The target is the toxin component of a Fic family toxin-antitoxin system from Streptomyces.

Target sequence: MDLHIDVPWILQVAEVAGAADPAPDDYGIPVAAVACHRAELLETPVYEGPYARAAALVHILGRCRWLERSNMAVAAATGVMYLEASGIPVKPTREDAVALRDMLRDPACTTARLATLLQTWPRST

Starting minibinder sequence: STVDVNALSPEQARLLLRAVLRERLERMLASDDPAERRSFFETIQEVAYAPRGSAAYRAILARELRRAGIEVIQ

In silico complex, binder last:
Amino acid sequence: MDLHIDVPWILQVAEVAGAADPAPDDYGIPVAAVACHRAELLETPVYEGPYARAAALVHILGRCRWLERSNMAVAAATGVMYLEASGIPVKPTREDAVALRDMLRDPACTTARLATLLQTWPRST
Amino acid sequence: STVDVNALSPEQARLLLRAVLRERLERMLASDDPAERRSFFETIQEVAYAPRGSAAYRAILARELRRAGIEVIQ
Repeated sequence: MDLHIDVPWILQVAEVAGAADPAPDDYGIPVAAVACHRAELLETPVYEGPYARAAALVHILGRCRWLERSNMAVAAATGVMYLEASGIPVKPTREDAVALRDMLRDPACTTARLATLLQTWPRST
Repeated sequence: STVDVNALSPEQARLLLRAVLRERLERMLASDDPAERRSFFETIQEVAYAPRGSAAYRAILARELRRAGIEVIQ
């Protein structure tokens, strides 16, 4: 199922997951995240499947500062909530959160690498 | 104490709902119950699309306050 989200969804995640009720500094960033997440090329989705679509959101929200604080936590929470809404329950560990943070800080970070990382989050153990 | 959700300003309702949902988020992060996690995520989506200051927003606030054990006037 192709779940697409929009700016109000991201803003609500930021309200709940952000420490001390962080104010947005740049509403253009969640607008860009939604546009990227929904992108099509020649009538074909650029990001196919729930992990790629989550990664498209997480990549922009985690690498472009748009909240006065908690940008990476909000990016991670958005990824979790998107996957859960897509029917994929996840419970990332502290180690998973550290790996995500490190990947988002890496200048070579891509949505494909993020999607691969997110695919390790629904563990059966 | 009892909360009258219709007496709150839109900003007061927002701040109170944020506080209740943050408390619920912390409990969800400690839980292994997938239904509890799904219910929480469905609530976040519902709130996201309720206009601020609306009766729908206040109804969600009332429900979440009751879930937290707080008496509510609607």

All structures and binding changes described here are computed predictions, not measurements.

The first candidate carries Arg38His/Tyr49Val, both in the binder's second helix. Arg38 only grazes the target's Glu84 and Gly87, while Tyr49 hydrogen-bonds to target Asp6 and rests against Asp6 and Pro8. The mutant's predicted binding is greatly diminished. It cannot be placed reliably on the target, and the starting design remains the parent sequence, on which the next swaps are made. Valine's short reach and lack of a polar group may be responsible, though the two swaps are not tested separately.

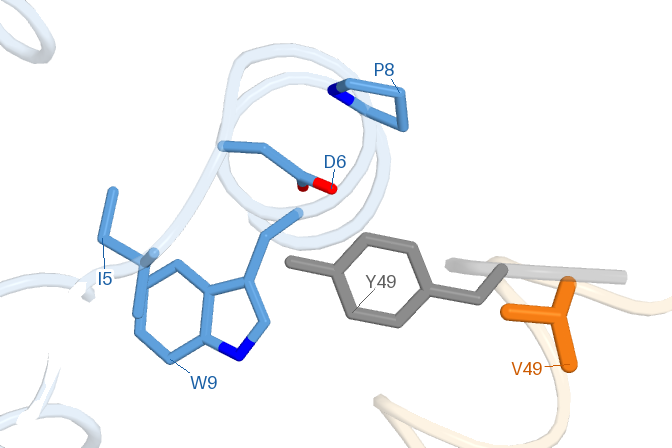
Tyr49Val beside target Ile5, Asp6, Pro8 and Trp9, with the old side chain gray, the new one orange and target residues blue. Only one of the repeated predictions is pictured each time, with dashes for its possible hydrogen bonds; the description keeps to bonds found in a majority of the models.

Next comes Val47Thr/Glu64Gln. Val47, in helix 2, lies against target Gln12; Glu64, in helix 3, makes no lasting contact. The predictions suggest this pair may render the binder more potent, and it becomes the parent sequence. Thr47 still meets Gln12, and Gln64 stays off the interface. A hydroxyl may suit the polar glutamine better than a methyl does, but the contacts do not reveal which swap helps.

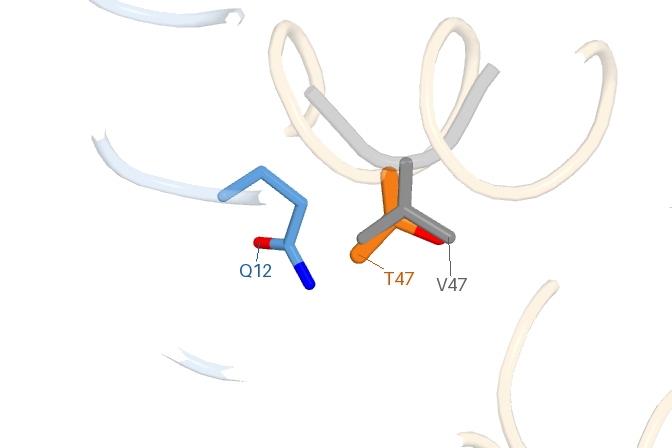
Val47Thr beside target Gln12.

Ala56Glu changes a helix 3 residue with no regular partner on the target. For this swap, predicted binding is lower, so alanine stays. Glu56 finds no partner either, leaving the decline unexplained by contacts.

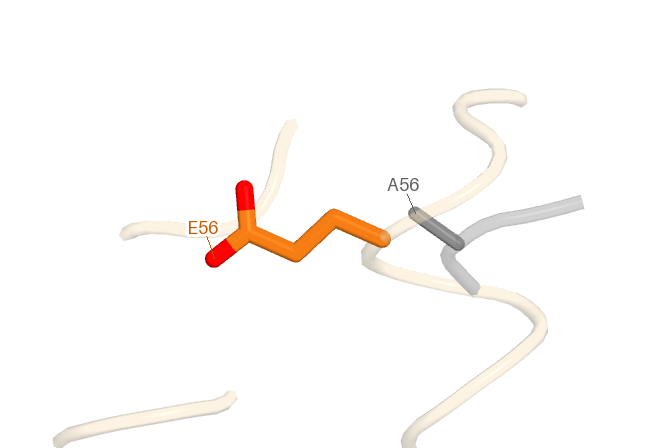
Ala56Glu, with no target residue near enough to draw.

Ala48Leu enlarges a helix 2 residue that sits against target Gln12. In the calculations, it appears to compromise binding severely and is dropped. No dependable bound arrangement emerges. The helix probably approaches the target too closely here to fit much more than a methyl group.

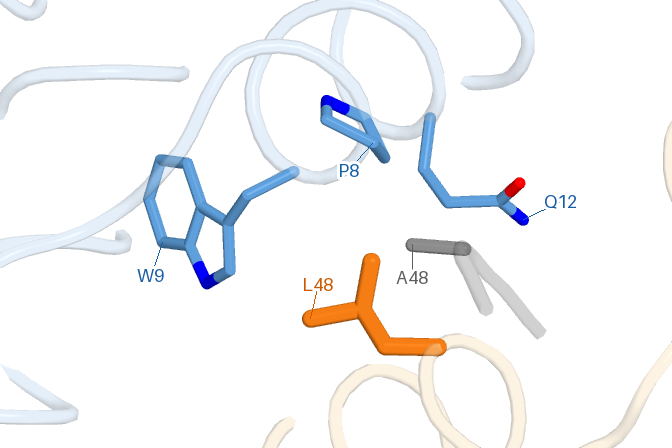
Ala48Leu with target Pro8, Trp9 and Gln12.

Tyr49His revisits the binder ring that hydrogen-bonds to target Asp6 and touches Asp6 and Pro8. It appears highly beneficial to predicted binding and joins the parent sequence. His49 keeps the hydrogen bond and the Pro8 contact, although binder Ile44 parts from target Val16. A compact polar ring may fit better than tyrosine while supplying the hydrogen bond that valine cannot.

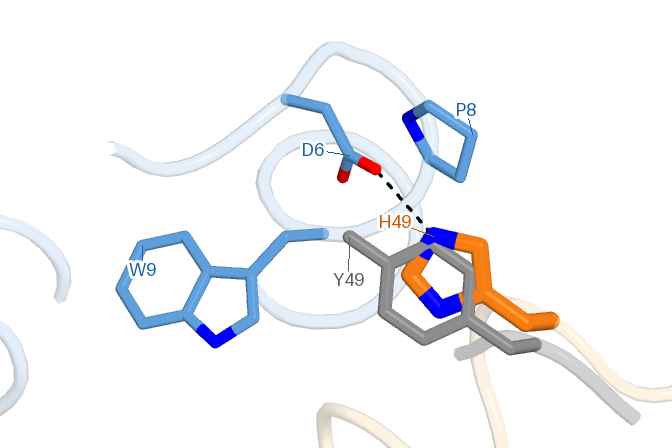
Tyr49His with target Asp6, Pro8 and Trp9.

Phe40Ile/Thr47Tyr alters helix 2, where Phe40 leans on target Met81 and Thr47 on target Gln12. As a variant of the parent sequence, this candidate is predicted to be a much weaker binder and is set aside. Its position on the target is uncertain. Isoleucine may cover the methionine poorly, or tyrosine may crowd a site that accommodates valine and threonine.

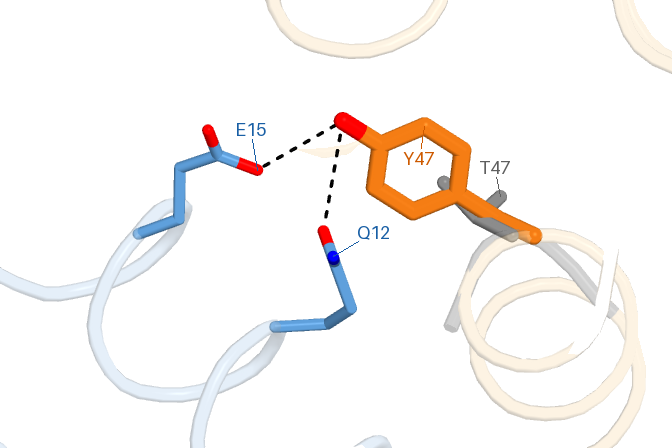
Thr47Tyr near target Gln12 and Glu15.

Arg18Leu/Ala48Leu spans two helices. Arg18, in helix 1, hydrogen-bonds to the backbone of target Glu15 and Gly18, lies along Glu15 and Asp21, and forms a salt bridge with Asp21. Binder Ala48 now touches target Pro8 and Gln12. The mutant's computed binding is sharply diminished, and neither swap is kept. No convincing complex forms. Leucine cannot make arginine's polar bonds, but Ala48Leu is already damaging alone, so the cost of Arg18Leu is unknown.

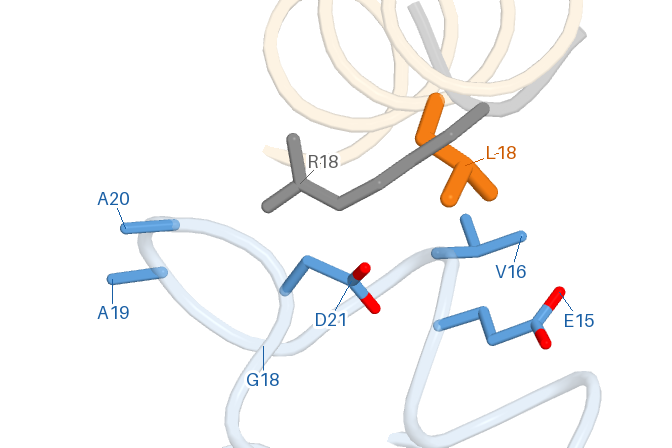
Arg18Leu with target Glu15, Val16 and the stretch from Gly18 to Asp21.

Phe40Tyr/Thr47Tyr returns to the binder residues facing target Met81 and Gln12. These swaps are expected to render the binder far less potent, so the parent sequence stands. Again the binder has no reliable placement. Thr47Tyr is the shared suspect in both pairings, although each also replaces Phe40.

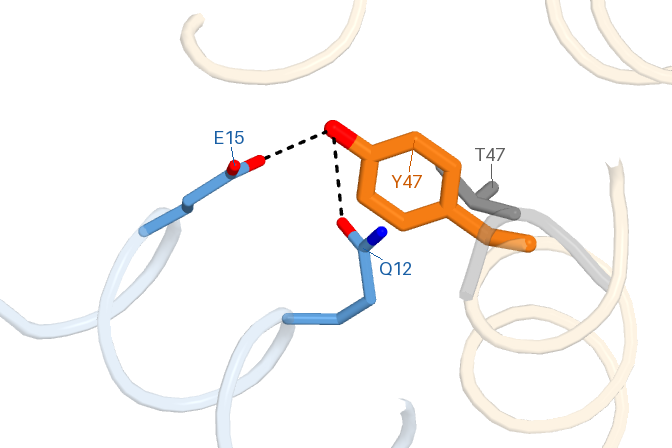
Thr47Tyr in this candidate, beside target Gln12 and Glu15.

Phe41Met/Gln45Arg changes successive turns of helix 2. In the parent sequence, Phe41 touches target Trp9 and Ala85, and Gln45 also rests on Trp9. For this pair, modelled binding is much higher, and both swaps are carried forward. Met41 settles against target Met81 and Glu84, while Arg45 only brushes Trp9. Elsewhere, binder Met28 gains contact with Glu84, and binder His49 adds packing against target Asp6. Flexible methionine may let the helices seat more snugly, and arginine may complement the target's overall negative charge, but the credit belongs to the pair.

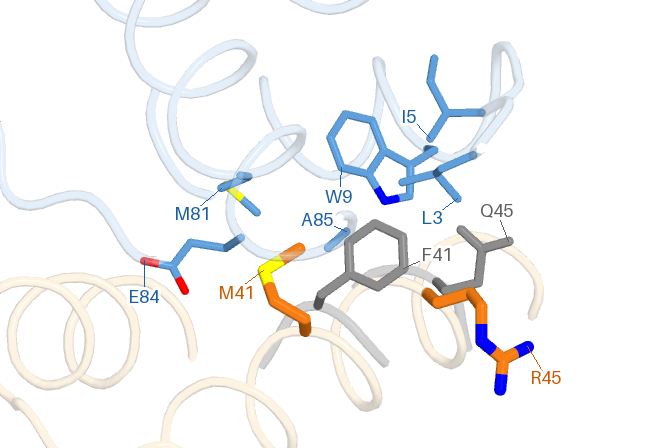
Phe41Met/Gln45Arg among target Leu3, Ile5, Trp9, Met81, Glu84 and Ala85.

Asp32Thr replaces a binder loop residue that forms a salt bridge with target Lys91. By the calculations, it appears roughly neutral and is not adopted. Thr32 scarcely reaches Lys91, and binder Met28 loses target Glu84. The bridge seems to contribute little, as is common when water competes for both charges.

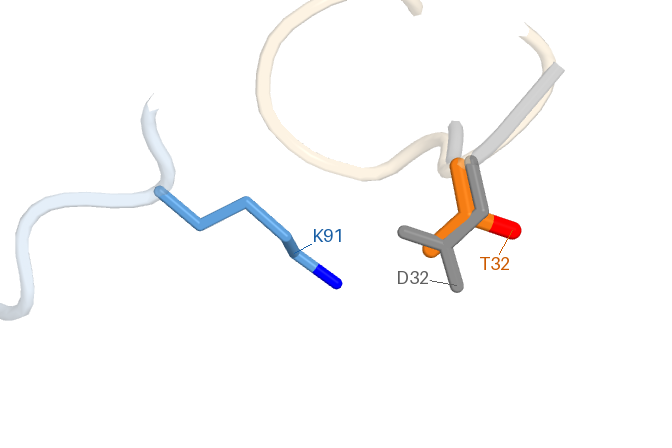
Asp32Thr beside target Lys91.

The next candidate is Arg14Asn/Phe40Asn. Arg14, in helix 1, lies against target Glu15 and pairs its charge with Glu15 and Asp21; Phe40 covers target Met81. The combination appears strongly detrimental to predicted binding and is discarded. No trustworthy bound structure results. Short, neutral asparagine probably substitutes poorly for both a long cation and a hydrophobic ring, though either loss could dominate.

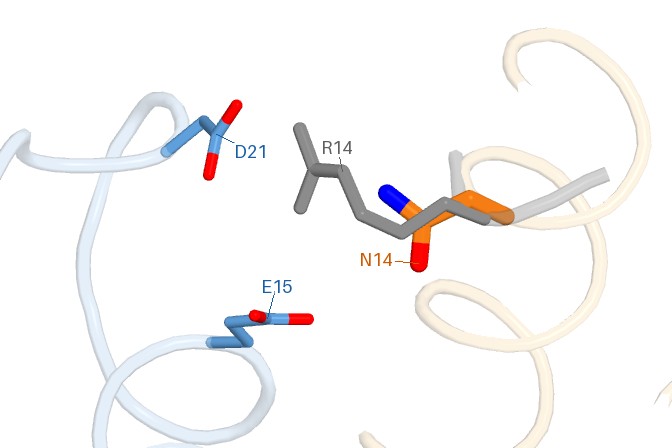
Arg14Asn with target Glu15 and Asp21.

Arg22Tyr changes a helix 1 residue that hydrogen-bonds to the backbone of target Val16 and Gly18 and presses against Val16. Compared with the parent sequence, this variant is modelled as a far weaker binder, so arginine stays. Its bound position is unresolved. Arginine can donate several hydrogen bonds to the carbonyls exposed where a helix ends, and a rigid tyrosine probably cannot reproduce that grip.

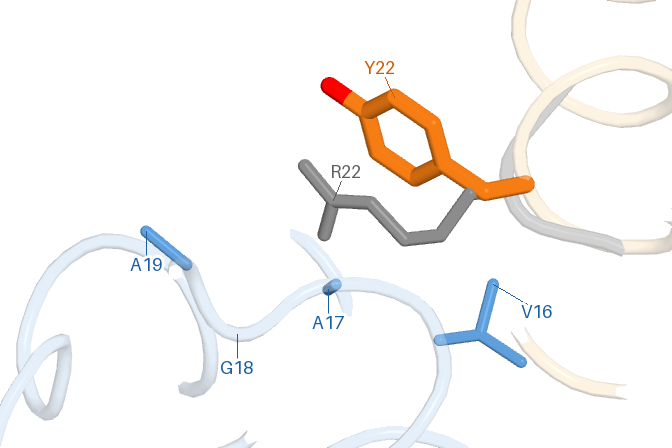
Arg22Tyr laid onto the parent's pose, with target Val16, Ala17, Gly18 and Ala19.

Leu21Ile/Asp32Glu changes a helix 1 contact with target Val16 and the loop's bridge to target Lys91. The mutant's predicted binding is greatly diminished, and it goes no further. Both of those contacts survive, and binder Met41 gains target Ala85. However, binder Leu25 and Ile44 lose target Ala17 and Met81, respectively, and binder Arg37 loses its hydrogen bond to the backbone of target Val90. Isoleucine's branch near the backbone or glutamate's extra length may shift the binder, so that conservative swaps disturb contacts elsewhere.

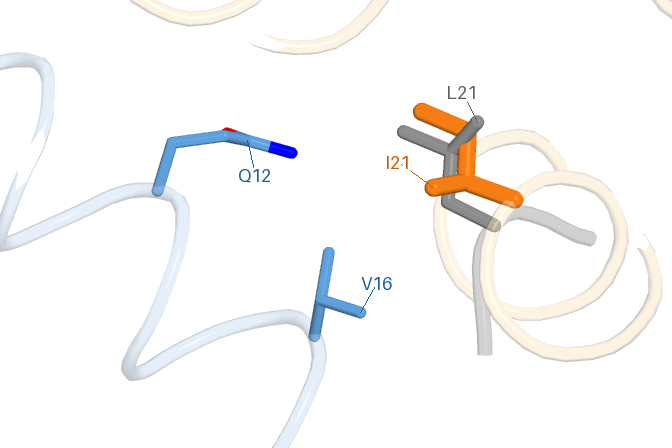
Leu21Ile near target Gln12 and Val16.

Leu25Phe puts a ring where helix 1 meets target Val16 and Ala17. This is expected to leave the binder about equally potent, and the parent sequence keeps leucine. Phe25 touches target Val16, Ala77 and Met81, giving up Ala17, while binder Leu21 loses Val16. The hydrophobic gains and losses plausibly cancel.

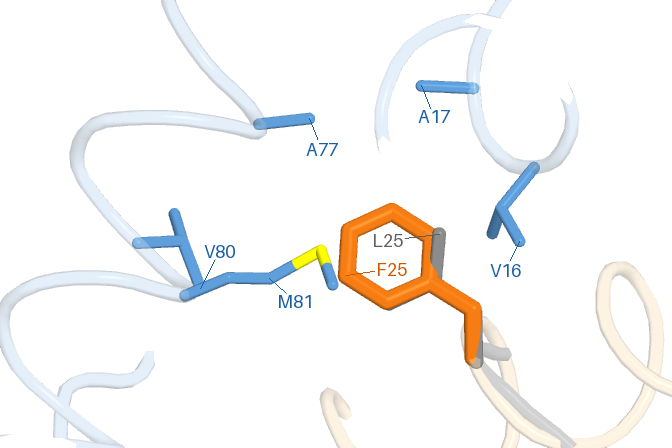
Leu25Phe among target Val16, Ala17, Ala77, Val80 and Met81.

Arg14Tyr/Phe40Trp replaces the arginine bridging target Glu15 and Asp21 and the ring on target Met81. For this candidate, computed binding is much lower, and both swaps are dropped. The complex is too uncertain to assign contacts. Tyrosine removes a charge facing two acids, and tryptophan may be too bulky; either could account for the decline.

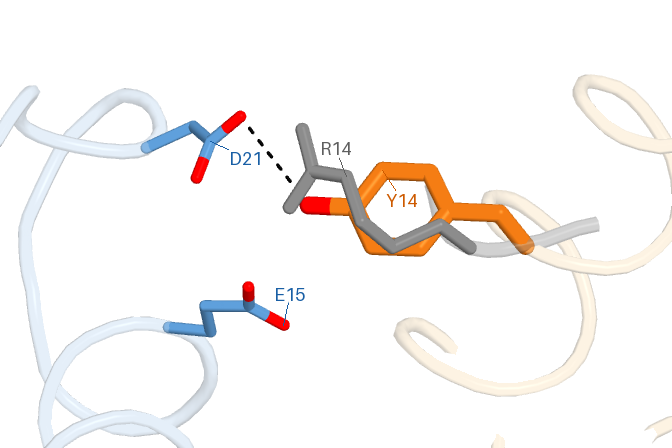
Arg14Tyr with target Glu15 and Asp21.

In Ala30Arg/His49Ser, the outgoing alanine in helix 1 just skims target Lys91, while the histidine hydrogen-bonds to target Asp6 and nestles against Asp6 and Pro8. According to the predictions, the pair appears to compromise binding heavily, and it is not kept. Arg30 makes a backbone hydrogen bond to Lys91, and binder Arg22 adds a bond to the backbone of target Ala17, but Ser49 holds no persistent contact. That loss is the likelier cause: serine, like valine, may be too short for this site.

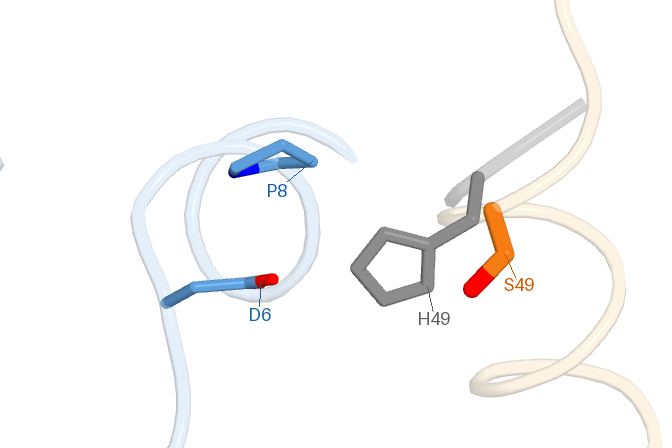
His49Ser beside target Asp6 and Pro8.

Arg37Gln changes a helix 2 residue that lies against target Glu84, forms a salt bridge with it, and hydrogen-bonds to the backbone of target Val90. The swap appears very detrimental to predicted binding, so arginine remains. Gln37 hydrogen-bonds to both partners but carries no charge. Binder Ser31, Ile44 and Arg45 gain contacts with target Lys91, Val16 and Trp9, respectively, while binder Met28 loses Glu84. Since that last contact also disappears harmlessly with Asp32Thr, the missing salt bridge is the more probable explanation.

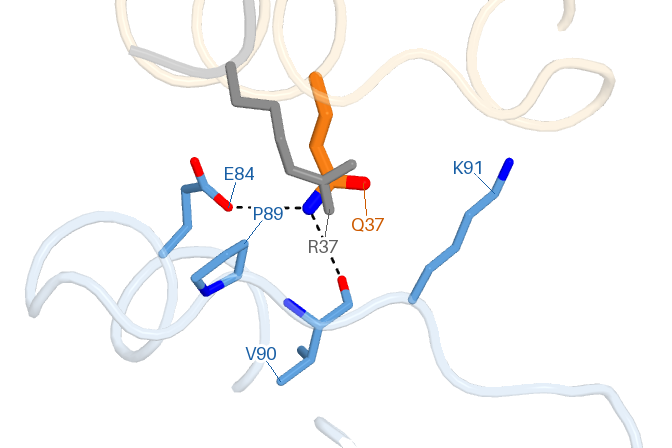
Arg37Gln with target Glu84, Pro89, Val90 and Lys91.

The best design overall carries Phe41Met/Gln45Arg/Val47Thr/Tyr49His/Glu64Gln. It is predicted to bind far better than the starting design, with a confidently modelled interface.

Final sequence: STVDVNALSPEQARLLLRAVLRERLERMLASDDPAERRSFMETIRETAHAPRGSAAYRAILARQLRRAGIEVIQ

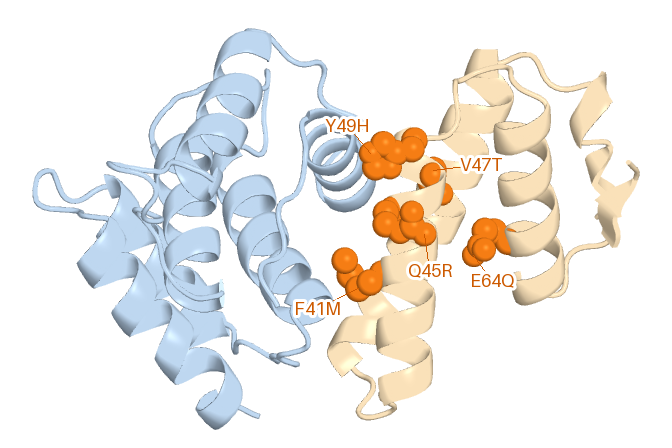
The final complex, with the target pale blue, the binder pale orange and side chains that differ from the start as orange spheres.

The predictions favor a binder that surrounds a hydrophobic center with arginines. Binder Arg14, Arg18 and Arg52 engage the acidic patch formed by target Glu15 and Asp21, Arg22 holds the target backbone at Val16 and Gly18, and Arg37 pairs with target Glu84. Single swaps support Arg22 and Arg37 most directly. In the center, binder Leu21, Leu25, Phe40, Met41 and Ile44 cover target Val16, Ala17 and Met81, with Met41 favored in combination with Arg45.

Further along helix 2, the predictions prefer compact residues: threonine at 47, tested together with Gln64, alanine at 48 against target Pro8 and Gln12, and histidine at 49 to hydrogen-bond with target Asp6. The binder tolerates phenylalanine at 25 and threonine at 32. The swaps to avoid most clearly are Arg22Tyr, Arg37Gln and Ala48Leu, followed by Ala56Glu. Removing Arg14, replacing Phe40, placing tyrosine at 47, shrinking 49 to valine or serine, and combining Ile21 with Glu32 also look unfavorable, though that evidence comes only from paired swaps.